Study questions on a nanobody facing a flavodoxin-like domain protein

Target, a flavodoxin-like domain-containing protein: MKTLVVFYSRSGNTKKIAEDISNKMKCDIEEIIDTKSRKGIIGWLRSGSDARARRLTEIQKVKYDPNKYDLIVIGTPVWAGLMAPAVRTYINQNKNNFKNVAFFCTCGNSPGDIKTFADMEDYIGITPLSKLSITTKELKTNYEDKIKSFIKGLK
Starting binder, a nanobody: QVQLVESGGGLVQAGGSLRLSCAASGSISSINIMGWYRQAPGKQRELVAVISNRGITDYADSVEGRSTISSDNAKNTVYLQLSSLKPEDTAVYYCNAVRVLSFRAGIIRSYWGQGTQVTVSS

Predicted starting complex, target first:
Amino acid sequence: MKTLVVFYSRSGNTKKIAEDISNKMKCDIEEIIDTKSRKGIIGWLRSGSDARARRLTEIQKVKYDPNKYDLIVIGTPVWAGLMAPAVRTYINQNKNNFKNVAFFCTCGNSPGDIKTFADMEDYIGITPLSKLSITTKELKTNYEDKIKSFIKGLK
Amino acid sequence: QVQLVESGGGLVQAGGSLRLSCAASGSISSINIMGWYRQAPGKQRELVAVISNRGITDYADSVEGRSTISSDNAKNTVYLQLSSLKPEDTAVYYCNAVRVLSFRAGIIRSYWGQGTQVTVSS
């Protein structure tokens, strides 16, 4: 399947996983750029509030058209148990242009990944082929086997 | 059980200055972030400035360079100094205290003061 990995990352954690997936799959990758500042204490507070309210944001025009791909792999950090506003905005702008999807997320120690994946599936209206959750602890230790299992699930 | 009492609001001429105060009492030992929001008529409440329990500060773009947030731990009081005031700074200013239940999950508990009116005349 012709594949695009698309992701949003505030701190670089989700970016690291997105890059590892795209390198292993030898596929295209695109970062969603949120034009609203998410830096600092105020950025952190606004990010939590926006995610809880399921708000959209403004994102930069994307380079790749998802309509030209068989599989879109969508990555998000978990914010307040939900997807980041930038990811929600990307899905909203491309609602009718997805064929197959897969999801990944980066999260803390909280079990927010199940709720986030449910939010994404409900919003996009397509059952994902595979799901991957990487915790902050796993980022610091080892996540190779989880990525391999995720990629196997795409077949 | 956190009480926040604002003071220092009022009427001021454009280009003037005000110092807002927020005295905190009650179960305050677990408060991680204190700060100020404001709400102008017909607008949503917005963040102005915050200070963490470690003294780290952050400012909204709209007031950067024209405001200073500080704390007096002995008095459990947070101050917002506003300078070079403009008519668009007219709003009710609210003190806010945040207890963070989970930093990673973004789960918080907020406490609010009653607000103090700031009116900037042209």
């Amino acid at each position: 399947m012709k594949t695009l990995v698309v992701f949003y990352s505030r701190s670089g954690n989700t970016k690291k996983i997105a890059e590892d997936i795209s390198n292993k799959m030898k596929c295209d990758i695109e970062e969603i750029i949120d034009t609203k500042s998410r830096k600092g204490i105020i950025g952190w507070l606004r990010s939590g509030s926006d995610a809880r309210a399921r708000r959209l944001t403004e994102i930069q025009k994307v380079k790749y058209d998802p309509n030209k791909y068989d599989l879109i792999v969508i990555g998000t950090p978990v914010w307040a148990g939900l997807m980041a506003p930038a990811v929600r905005t990307y899905i909203n702008q491309n609602k009718n242009n997805f064929k197959n999807v897969a999801f990944f997320c980066t999260c803390g120690n909280s079990p927010g990944d199940i709720k986030t994946f449910a939010d994404m599936e409900d919003y996009i209206g397509i059952t994902p082929l595979s799901k991957l959750s990487i915790t902050t602890k796993e980022l610091k230790t080892n996540y190779e086997d989880k990525i391999k299992s995720f990629i196997k699930g795409l077949k | 059980q956190v009480q926040l009492v604002e003071s220092g609001g009022g009427l001021v001429q454009a280009g003037g200055s005000l110092r807002l105060s927020c005295a905190a009492s009650g179960s305050i030992s677990s408060i991680n972030i204190m700060g100020w929001y404001r709400q102008a008529p017909g607008k949503q409440r917005e963040l102005v400035a915050v200070i963490s329990n470690r003294g780290i500060t952050d400012y909204a773009d709209s007031v950067e360079g024209r405001s200073t947030i500080s704390s007096d731990n002995a008095k459990n009081t947070v101050y917002l100094q506003l300078s070079s005031l403009k008519p668009e700074d007219t709003a009710v200013y609210y003190c806010n205290a945040v207890r963070v239940l989970s930093f990673r999950a973004g789960i918080i508990r907020s406490y609010w003061g009653q607000g103090t009116q700031v009116t900037v005349s042209s």

Both the complexes and the binding outcomes discussed here are computed predictions, not laboratory measurements. Residues are numbered sequentially along each chain shown, not by an antibody scheme.

The binder faces a surface of the target with two different characters. One side is greasy: Ile41, Ile42, Trp44 and Leu45 lie in a helical stretch that continues through Ser47 and Gly48 to Arg52. The other side is more polar, with Cys107 and Gly108 at the end of a strand and Asn109 and Ser110 in the loop after it; Val78, Trp79 and Ala80 form a neighbouring loop. In the starting design, binder residues Ile33 (CDR1), Leu47 (framework) and Val50, Ile56 and Asp58 (CDR2) meet the target's isoleucine patch, while CDR3 reaches Trp44, Ala80, Arg52 and Gly108.

The template is the best design so far, at first the starting design. A candidate predicted to bind better replaces it; otherwise the template stays.

1. A candidate carries Asp58Leu/Phe103Ile/Gly106Thr. In the template, the Asp58 side chain hydrogen-bonds to the backbone of the target's Ile41 and Ile42, Phe103 only grazes Trp44, and the backbone of Gly106 hydrogen-bonds to Arg52. Do these mutations favour or disfavour predicted binding? They strongly disfavour it, and the template stays. The modeled complex is too uncertain to give reliable new contacts. Leucine cannot replace aspartate's side-chain hydrogen bonds, which may contribute, but the three effects cannot be separated.

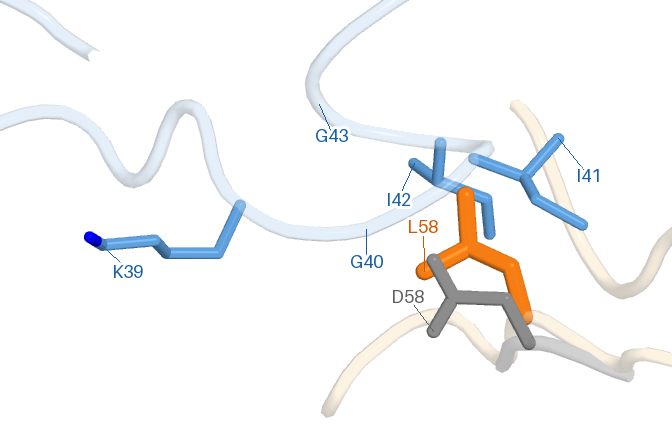
Close-up of Asp58Leu, laid onto the earlier design's pose: old side chain gray, new one orange, target residues Lys39, Gly40, Ile41, Ile42 and Gly43 blue. Only one of the repeated predictions is pictured each time, with dashes for its possible hydrogen bonds; the text counts only contacts that most of the models share.

2. The next candidate has one mutation, Gly106Ile, in the middle of CDR3. Glycine has no side chain to offer, so the template's contact here is the backbone hydrogen bond to the target's Arg52. If you were deciding whether to order this variant, would you expect better or worse binding than the template's? Far better, by prediction, and Ile106 is carried forward. The new side chain nestles among Trp44, Ser47, Gly48 and Trp79. The likely reason is that a sizeable nonpolar group now covers a largely greasy spot that glycine left unfilled.

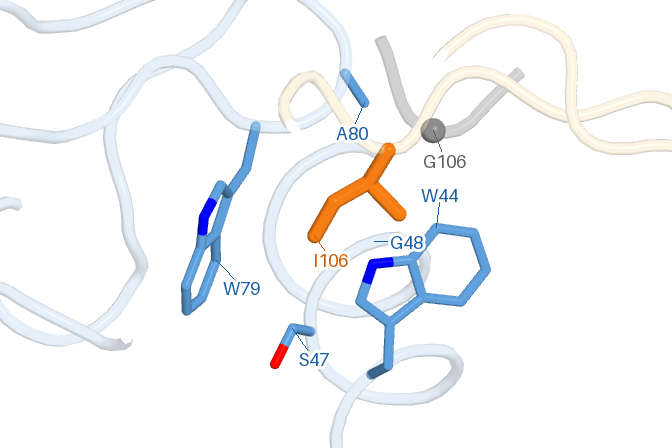
Close-up of Gly106Ile with target residues Trp44, Ser47, Gly48, Trp79 and Ala80.

3. Next door in CDR3, a candidate carries Ile107Leu. The template's Ile107 has only a marginal contact with the target's Ser110. What does the mutation do to the predicted affinity? It leaves it about unchanged, so the template keeps Ile107. Leu107 now rests against Ala80, yet this brings no predicted gain. The two side chains are equally greasy and alike in size, which probably explains the small effect.

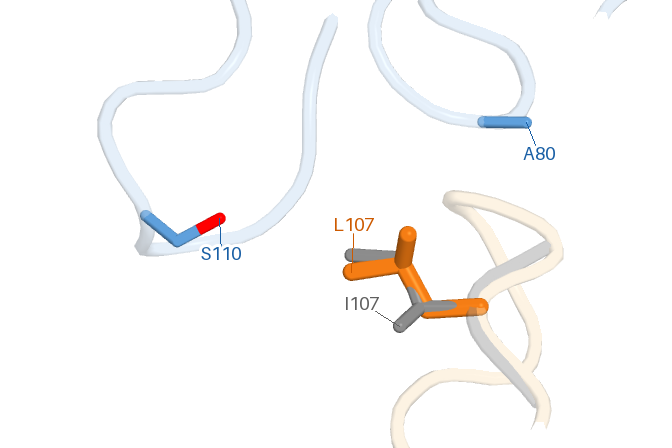
Close-up of Ile107Leu with target residues Ala80 and Ser110.

4. A candidate combines Ile56Arg/Ser102Asp/Phe103Leu. In the template, Ile56 of CDR2 sits against the target's Ile41; in CDR3, Ser102 just brushes Trp44, while Phe103 lies against Trp44 and hydrogen-bonds to it through its backbone. Is this candidate predicted to bind more tightly than the template? Yes, and all three mutations are carried forward. Arg56 still covers Ile41, Leu103 keeps both Trp44 contacts, and the Asp102 side chain hydrogen-bonds to the backbone of Asn109 and Ser110. Also, the binder's Arg104 no longer lies near the target's Lys140, whose charge is also positive. The new polar contacts may help, but no single mutation can claim the gain.

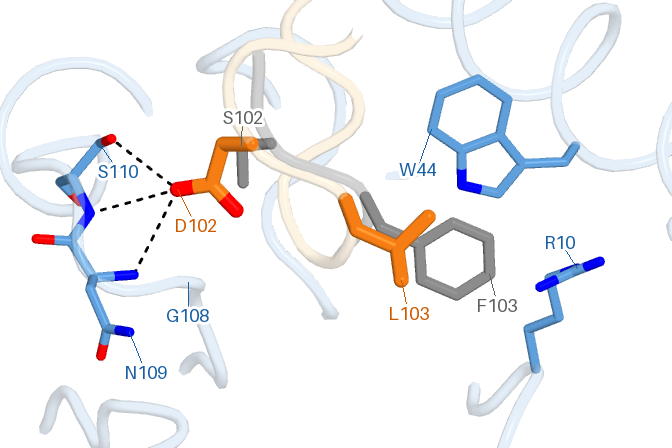
Close-up of Ser102Asp and Phe103Leu with target residues Arg10, Trp44, Gly108, Asn109 and Ser110.

5. Now consider Arg104Glu/Ile106Ala/Arg109Glu, all in CDR3. The template's Arg104 lies along the target's Thr136, Ile106 fills the space among Trp44, Ser47, Gly48 and Trp79, and Arg109 has no lasting contact. Do these mutations weaken the predicted interaction? Yes, they weaken it, and the template stays. Glu104 gains a hydrogen bond to Asn13, but Ala106 reaches only Trp44, along with a backbone hydrogen bond to Arg52. Glu109 still touches nothing steadily. The smaller side chain at 106 is a plausible cause, though this candidate alone cannot show it.

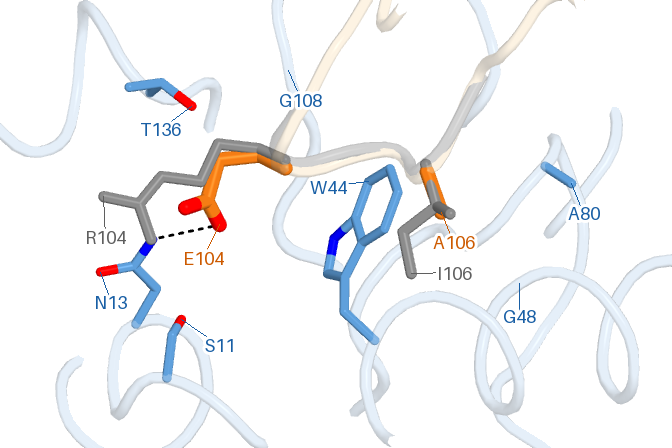
Close-up of Ile106Ala and Arg104Glu with target residues Ser11, Asn13, Trp44, Gly48, Ala80, Gly108 and Thr136.

6. Here Ile106Ala stands alone. As before, the template's Ile106 touches Trp44, Ser47, Gly48 and Trp79 on the target. Does the mutation favour or disfavour predicted binding? It strongly disfavours it, so Ile106 remains. Alanine keeps Trp44 and has the backbone hydrogen bond to Arg52, but loses Ser47, Gly48 and Trp79. The short side chain probably covers too little nonpolar surface, and the hydrogen bond does not make up for that in the prediction.

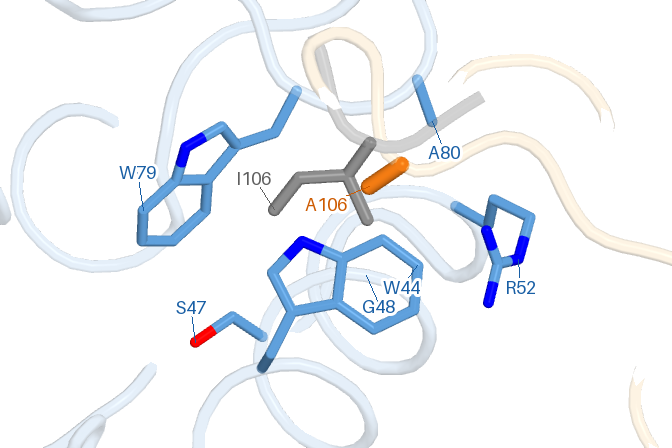
Close-up of Ile106Ala with target residues Trp44, Ser47, Gly48, Arg52, Trp79 and Ala80.

7. A candidate carries Tyr59Val, at the edge of CDR2. The template's Tyr59 makes only slight contact with the target's Ile42. Would you order this variant expecting better or worse binding than the template's? Neither: the prediction is about the same, and Tyr59 stays. Val59 touches Ile42 just as lightly, while the binder's neighbouring Val50 loses its contact with Ile42. With so little contact at 59 to begin with, the ring probably has little to lose.

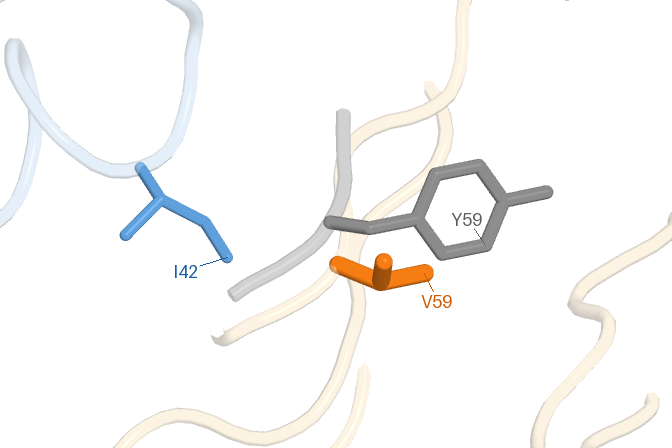
Close-up of Tyr59Val with target residue Ile42.

8. The mutation is Ala105Asp, in CDR3 beside Ile106. Ala105 contributes a hydrogen bond between its own backbone and that of the target's Ala80. What does the swap do to the predicted affinity? It raises it, and Asp105 is carried forward. The backbone bond survives, and the new side chain lies against Val78 and Cys107 while hydrogen-bonding to Ser110 and the backbone of Gly108. Nearby, Arg104 now rests against Gly108, and the backbone of Ile106 bonds to Arg52. A polar, hydrogen-bonding side chain seems to suit this part of the target.

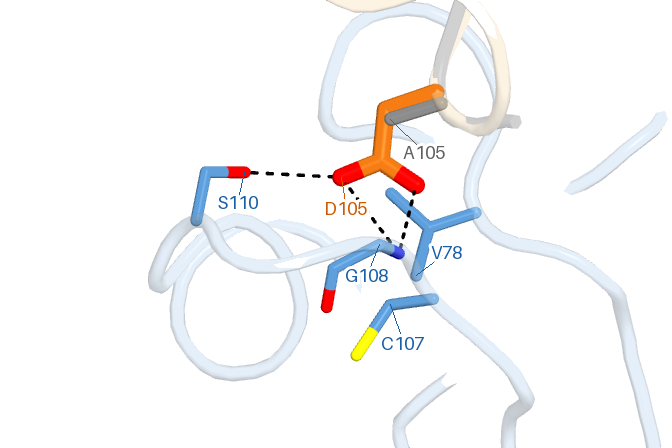
Close-up of Ala105Asp with target residues Val78, Cys107, Gly108 and Ser110.

9. A candidate carries Arg56Asn/Asp58Arg/Leu103Trp. In the template, Arg56 lies over the target's Ile41, the Asp58 side chain hydrogen-bonds to the backbone of Ile41 and Ile42, and Leu103 holds Trp44 by side-chain contact and a backbone hydrogen bond. Is it predicted to bind more tightly than the template? No; predicted binding is far weaker, and the template stays. The model settles on no dependable arrangement, so new contacts cannot be read. Reversing the charge at 58 is one possible cause, but three changes came together.

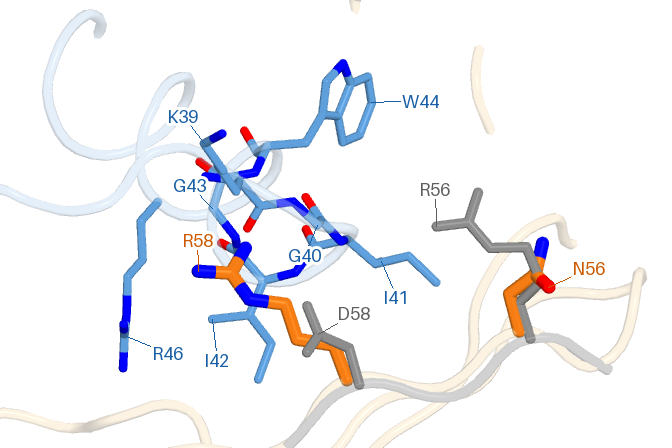
Close-up of Asp58Arg and Arg56Asn, laid onto the earlier design's pose, with target residues Lys39, Gly40, Ile41, Ile42, Gly43, Trp44 and Arg46.

10. Arg104Ser comes alone. The template's Arg104 stretches against Cys107 and Gly108 of the target. Does losing this long, charged side chain weaken the predicted interaction? No, the interaction is essentially unaffected, and the template keeps Arg104. The Ser104 side chain hydrogen-bonds to the backbone of Gly108 instead. That polar contact may offset the arginine's lost reach.

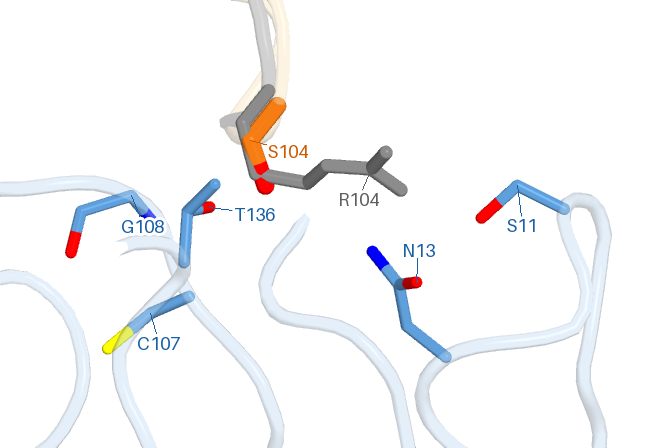
Close-up of Arg104Ser with target residues Ser11, Asn13, Cys107, Gly108 and Thr136.

11. A candidate combines Arg56Ile/Asp102Ser/Ile106Gly. The template's Arg56 covers the target's Ile41, Asp102 now only skims Trp44, Gly108, Asn109 and Ser110, and Ile106 fills its space by Trp44, Ser47, Gly48 and Trp79 with a backbone hydrogen bond to Arg52. Do the mutations favour or disfavour predicted binding? They strongly disfavour it, and the template stays. Ile56 still meets Ile41, Ser102 brushes Trp44 alone, and Gly106 keeps only its backbone bond. Elsewhere, Ile33 loses Trp44 and Asp105 loses Val78 and Cys107. The missing nonpolar side chain at 106 likely matters, although its share is not isolated.

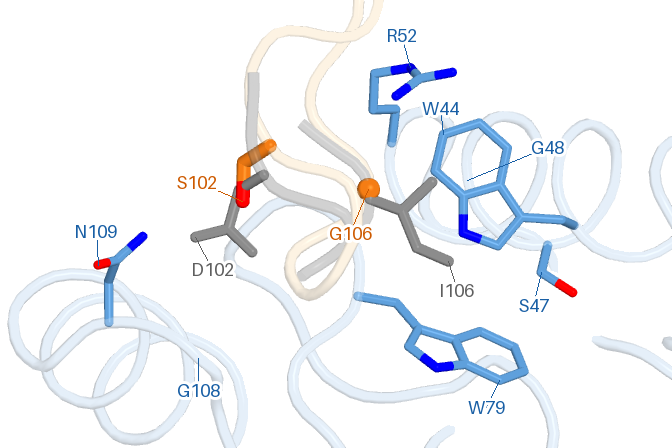
Close-up of Ile106Gly and Asp102Ser with target residues Trp44, Ser47, Gly48, Arg52, Trp79, Gly108 and Asn109.

12. Three neighbours change together: Arg104Ser/Asp105Ser/Ile106Gly. On the target, the template's Arg104 touches Cys107 and Gly108; Asp105 meets Val78 and Cys107 and hydrogen-bonds to Ala80, Gly108 and Ser110; Ile106 covers Trp44, Ser47, Gly48 and Trp79 and bonds to Arg52. Should someone ordering this variant expect better or worse binding? Far worse, by prediction, so the template stays. Ser104 and Ser105 both hydrogen-bond to the Gly108 backbone, and the Ala80 bond survives, but the Ser110 bond goes and Gly106 makes only passing contact. Since Arg104Ser alone is predicted to be neutral, the loss more likely stems from 105, 106 or both.

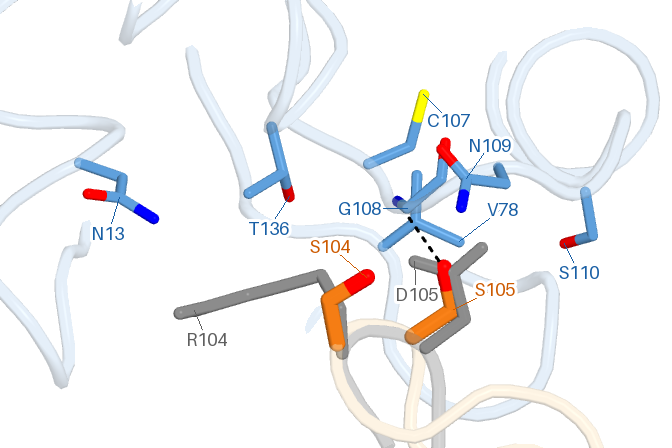
Close-up of Asp105Ser and Arg104Ser with target residues Asn13, Val78, Cys107, Gly108, Asn109, Ser110 and Thr136.

13. Asp105Leu tests position 105 by itself. The template's Asp105 has side-chain hydrogen bonds to Ser110 and the Gly108 backbone, a backbone bond to Ala80, and contact with Val78 and Cys107. What does leucine do to the predicted affinity? It lowers it greatly, and Asp105 stays. Leu105 keeps Val78, Cys107 and the Ala80 bond, but both side-chain hydrogen bonds vanish. Arg104 shifts from Gly108 to Thr136, and Ile33 loses Trp44. A nonpolar side chain cannot form the hydrogen bonds that aspartate makes, which probably accounts for much of the drop.

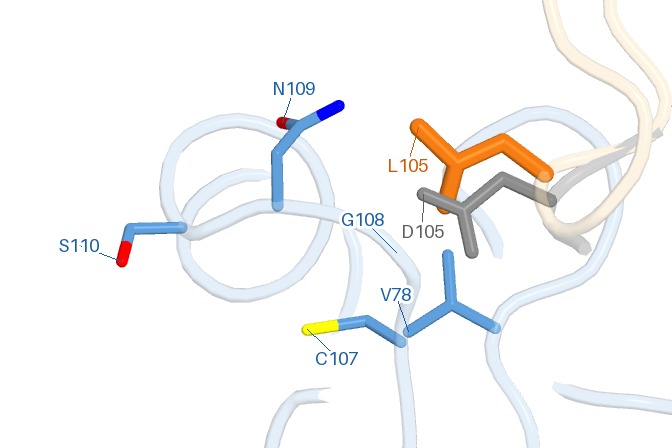
Close-up of Asp105Leu with target residues Val78, Cys107, Gly108, Asn109 and Ser110.

14. A candidate carries Arg56Asn/Leu103Gly/Asp105Gly. The template's Arg56 covers Ile41, Leu103 lies against Trp44 and bonds to it through its backbone, and Asp105 makes its hydrogen bonds to Ala80, Gly108 and Ser110 beside Val78 and Cys107. Is this candidate predicted to bind more tightly than the template? No; predicted binding is far weaker, and the template stays. Asn56 hardly reaches Ile41, and the two glycines retain only backbone bonds, to Trp44 and Ala80. Ile106 also loses its bond to Arg52. Losing side-chain contact at several points probably explains the drop, but the shares are unknown.

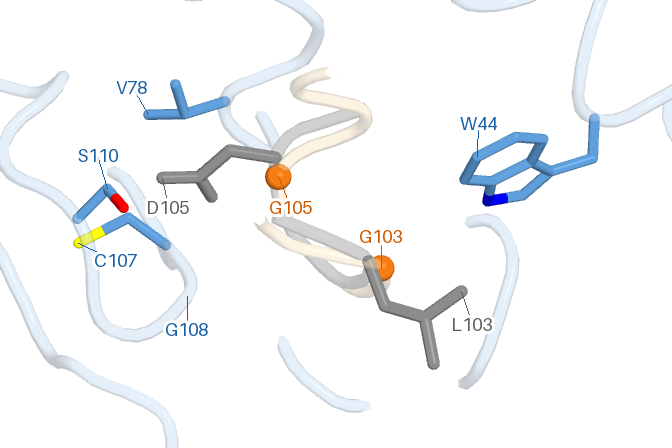
Close-up of Asp105Gly and Leu103Gly with target residues Trp44, Val78, Cys107, Gly108 and Ser110.

15. A candidate carries Ile33Val/Asp58Glu/Tyr59Leu. In the template, Ile33 touches the target's Ile41, Trp44 and Leu45, the Asp58 side chain bonds to the backbone of Ile41 and Ile42, and Tyr59 skims Ile42. Do these mutations weaken the predicted interaction? No, it is essentially unaffected, and the template stays. Val33 keeps only Ile41, but Glu58 preserves the backbone hydrogen bonds and adds contact with Gly40, while Leu59 still skims Ile42. Val98 also gains Leu45, and Asp102 bonds to Asn109. Glutamate keeps the negative charge, so these conservative swaps may simply balance out.

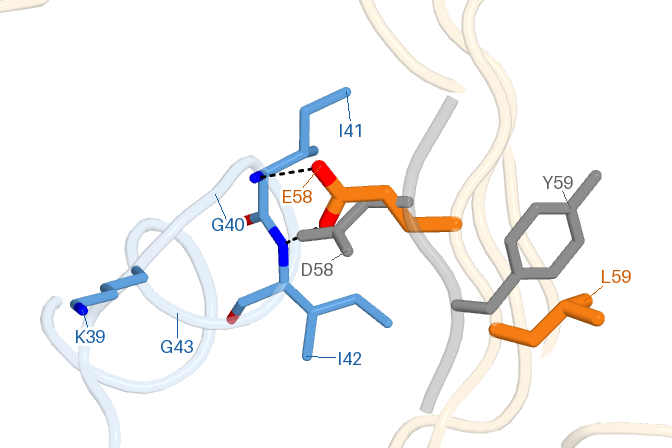
Close-up of Asp58Glu and Tyr59Leu with target residues Lys39, Gly40, Ile41, Ile42 and Gly43.

The overall best is therefore the template that gained Ala105Asp. It differs from the starting design by Ile56Arg, Ser102Asp, Phe103Leu, Ala105Asp and Gly106Ile, and is predicted to bind far better than that design.

Final binder: QVQLVESGGGLVQAGGSLRLSCAASGSISSINIMGWYRQAPGKQRELVAVISNRGRTDYADSVEGRSTISSDNAKNTVYLQLSSLKPEDTAVYYCNAVRVLDLRDIIIRSYWGQGTQVTVSS

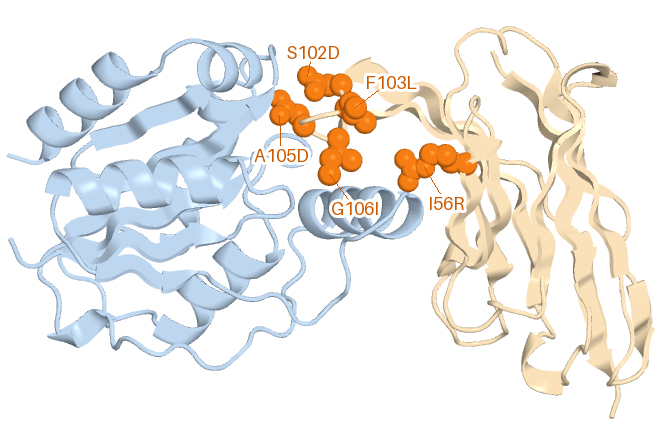
The whole final complex, target pale blue and binder pale orange, with the side chains that differ from the start shown as orange spheres.

What does this target want from a binder? The predictions favor, most clearly, a sizeable nonpolar side chain at 106, set among Trp44, Ser47, Gly48 and Trp79. Isoleucine far outdoes glycine and alanine there in single swaps, so shrinking this residue is the first thing to avoid.

At 105, they favor aspartate, which can hydrogen-bond to Ser110 and the Gly108 backbone. Alanine is predicted to be weaker and leucine much weaker; serine and glycine appear only in poorer combinations.

At 58, an acidic side chain that bonds to the backbone of Ile41 and Ile42 looks suitable. Glutamate is tolerated within a neutral set, while leucine and arginine occur only in sets that fail badly, so their own costs remain unproven.

Around these positions, Ile33, Leu47, Val50, Val100 and Ile108 supply nonpolar contact with the greasy side of the target. Arg56, Asp102 and Leu103 arrived together in an improved design, so their separate merits are open. Positions 59 and 107 appear forgiving of the nonpolar swaps tried, and 104 accepts arginine or serine about equally.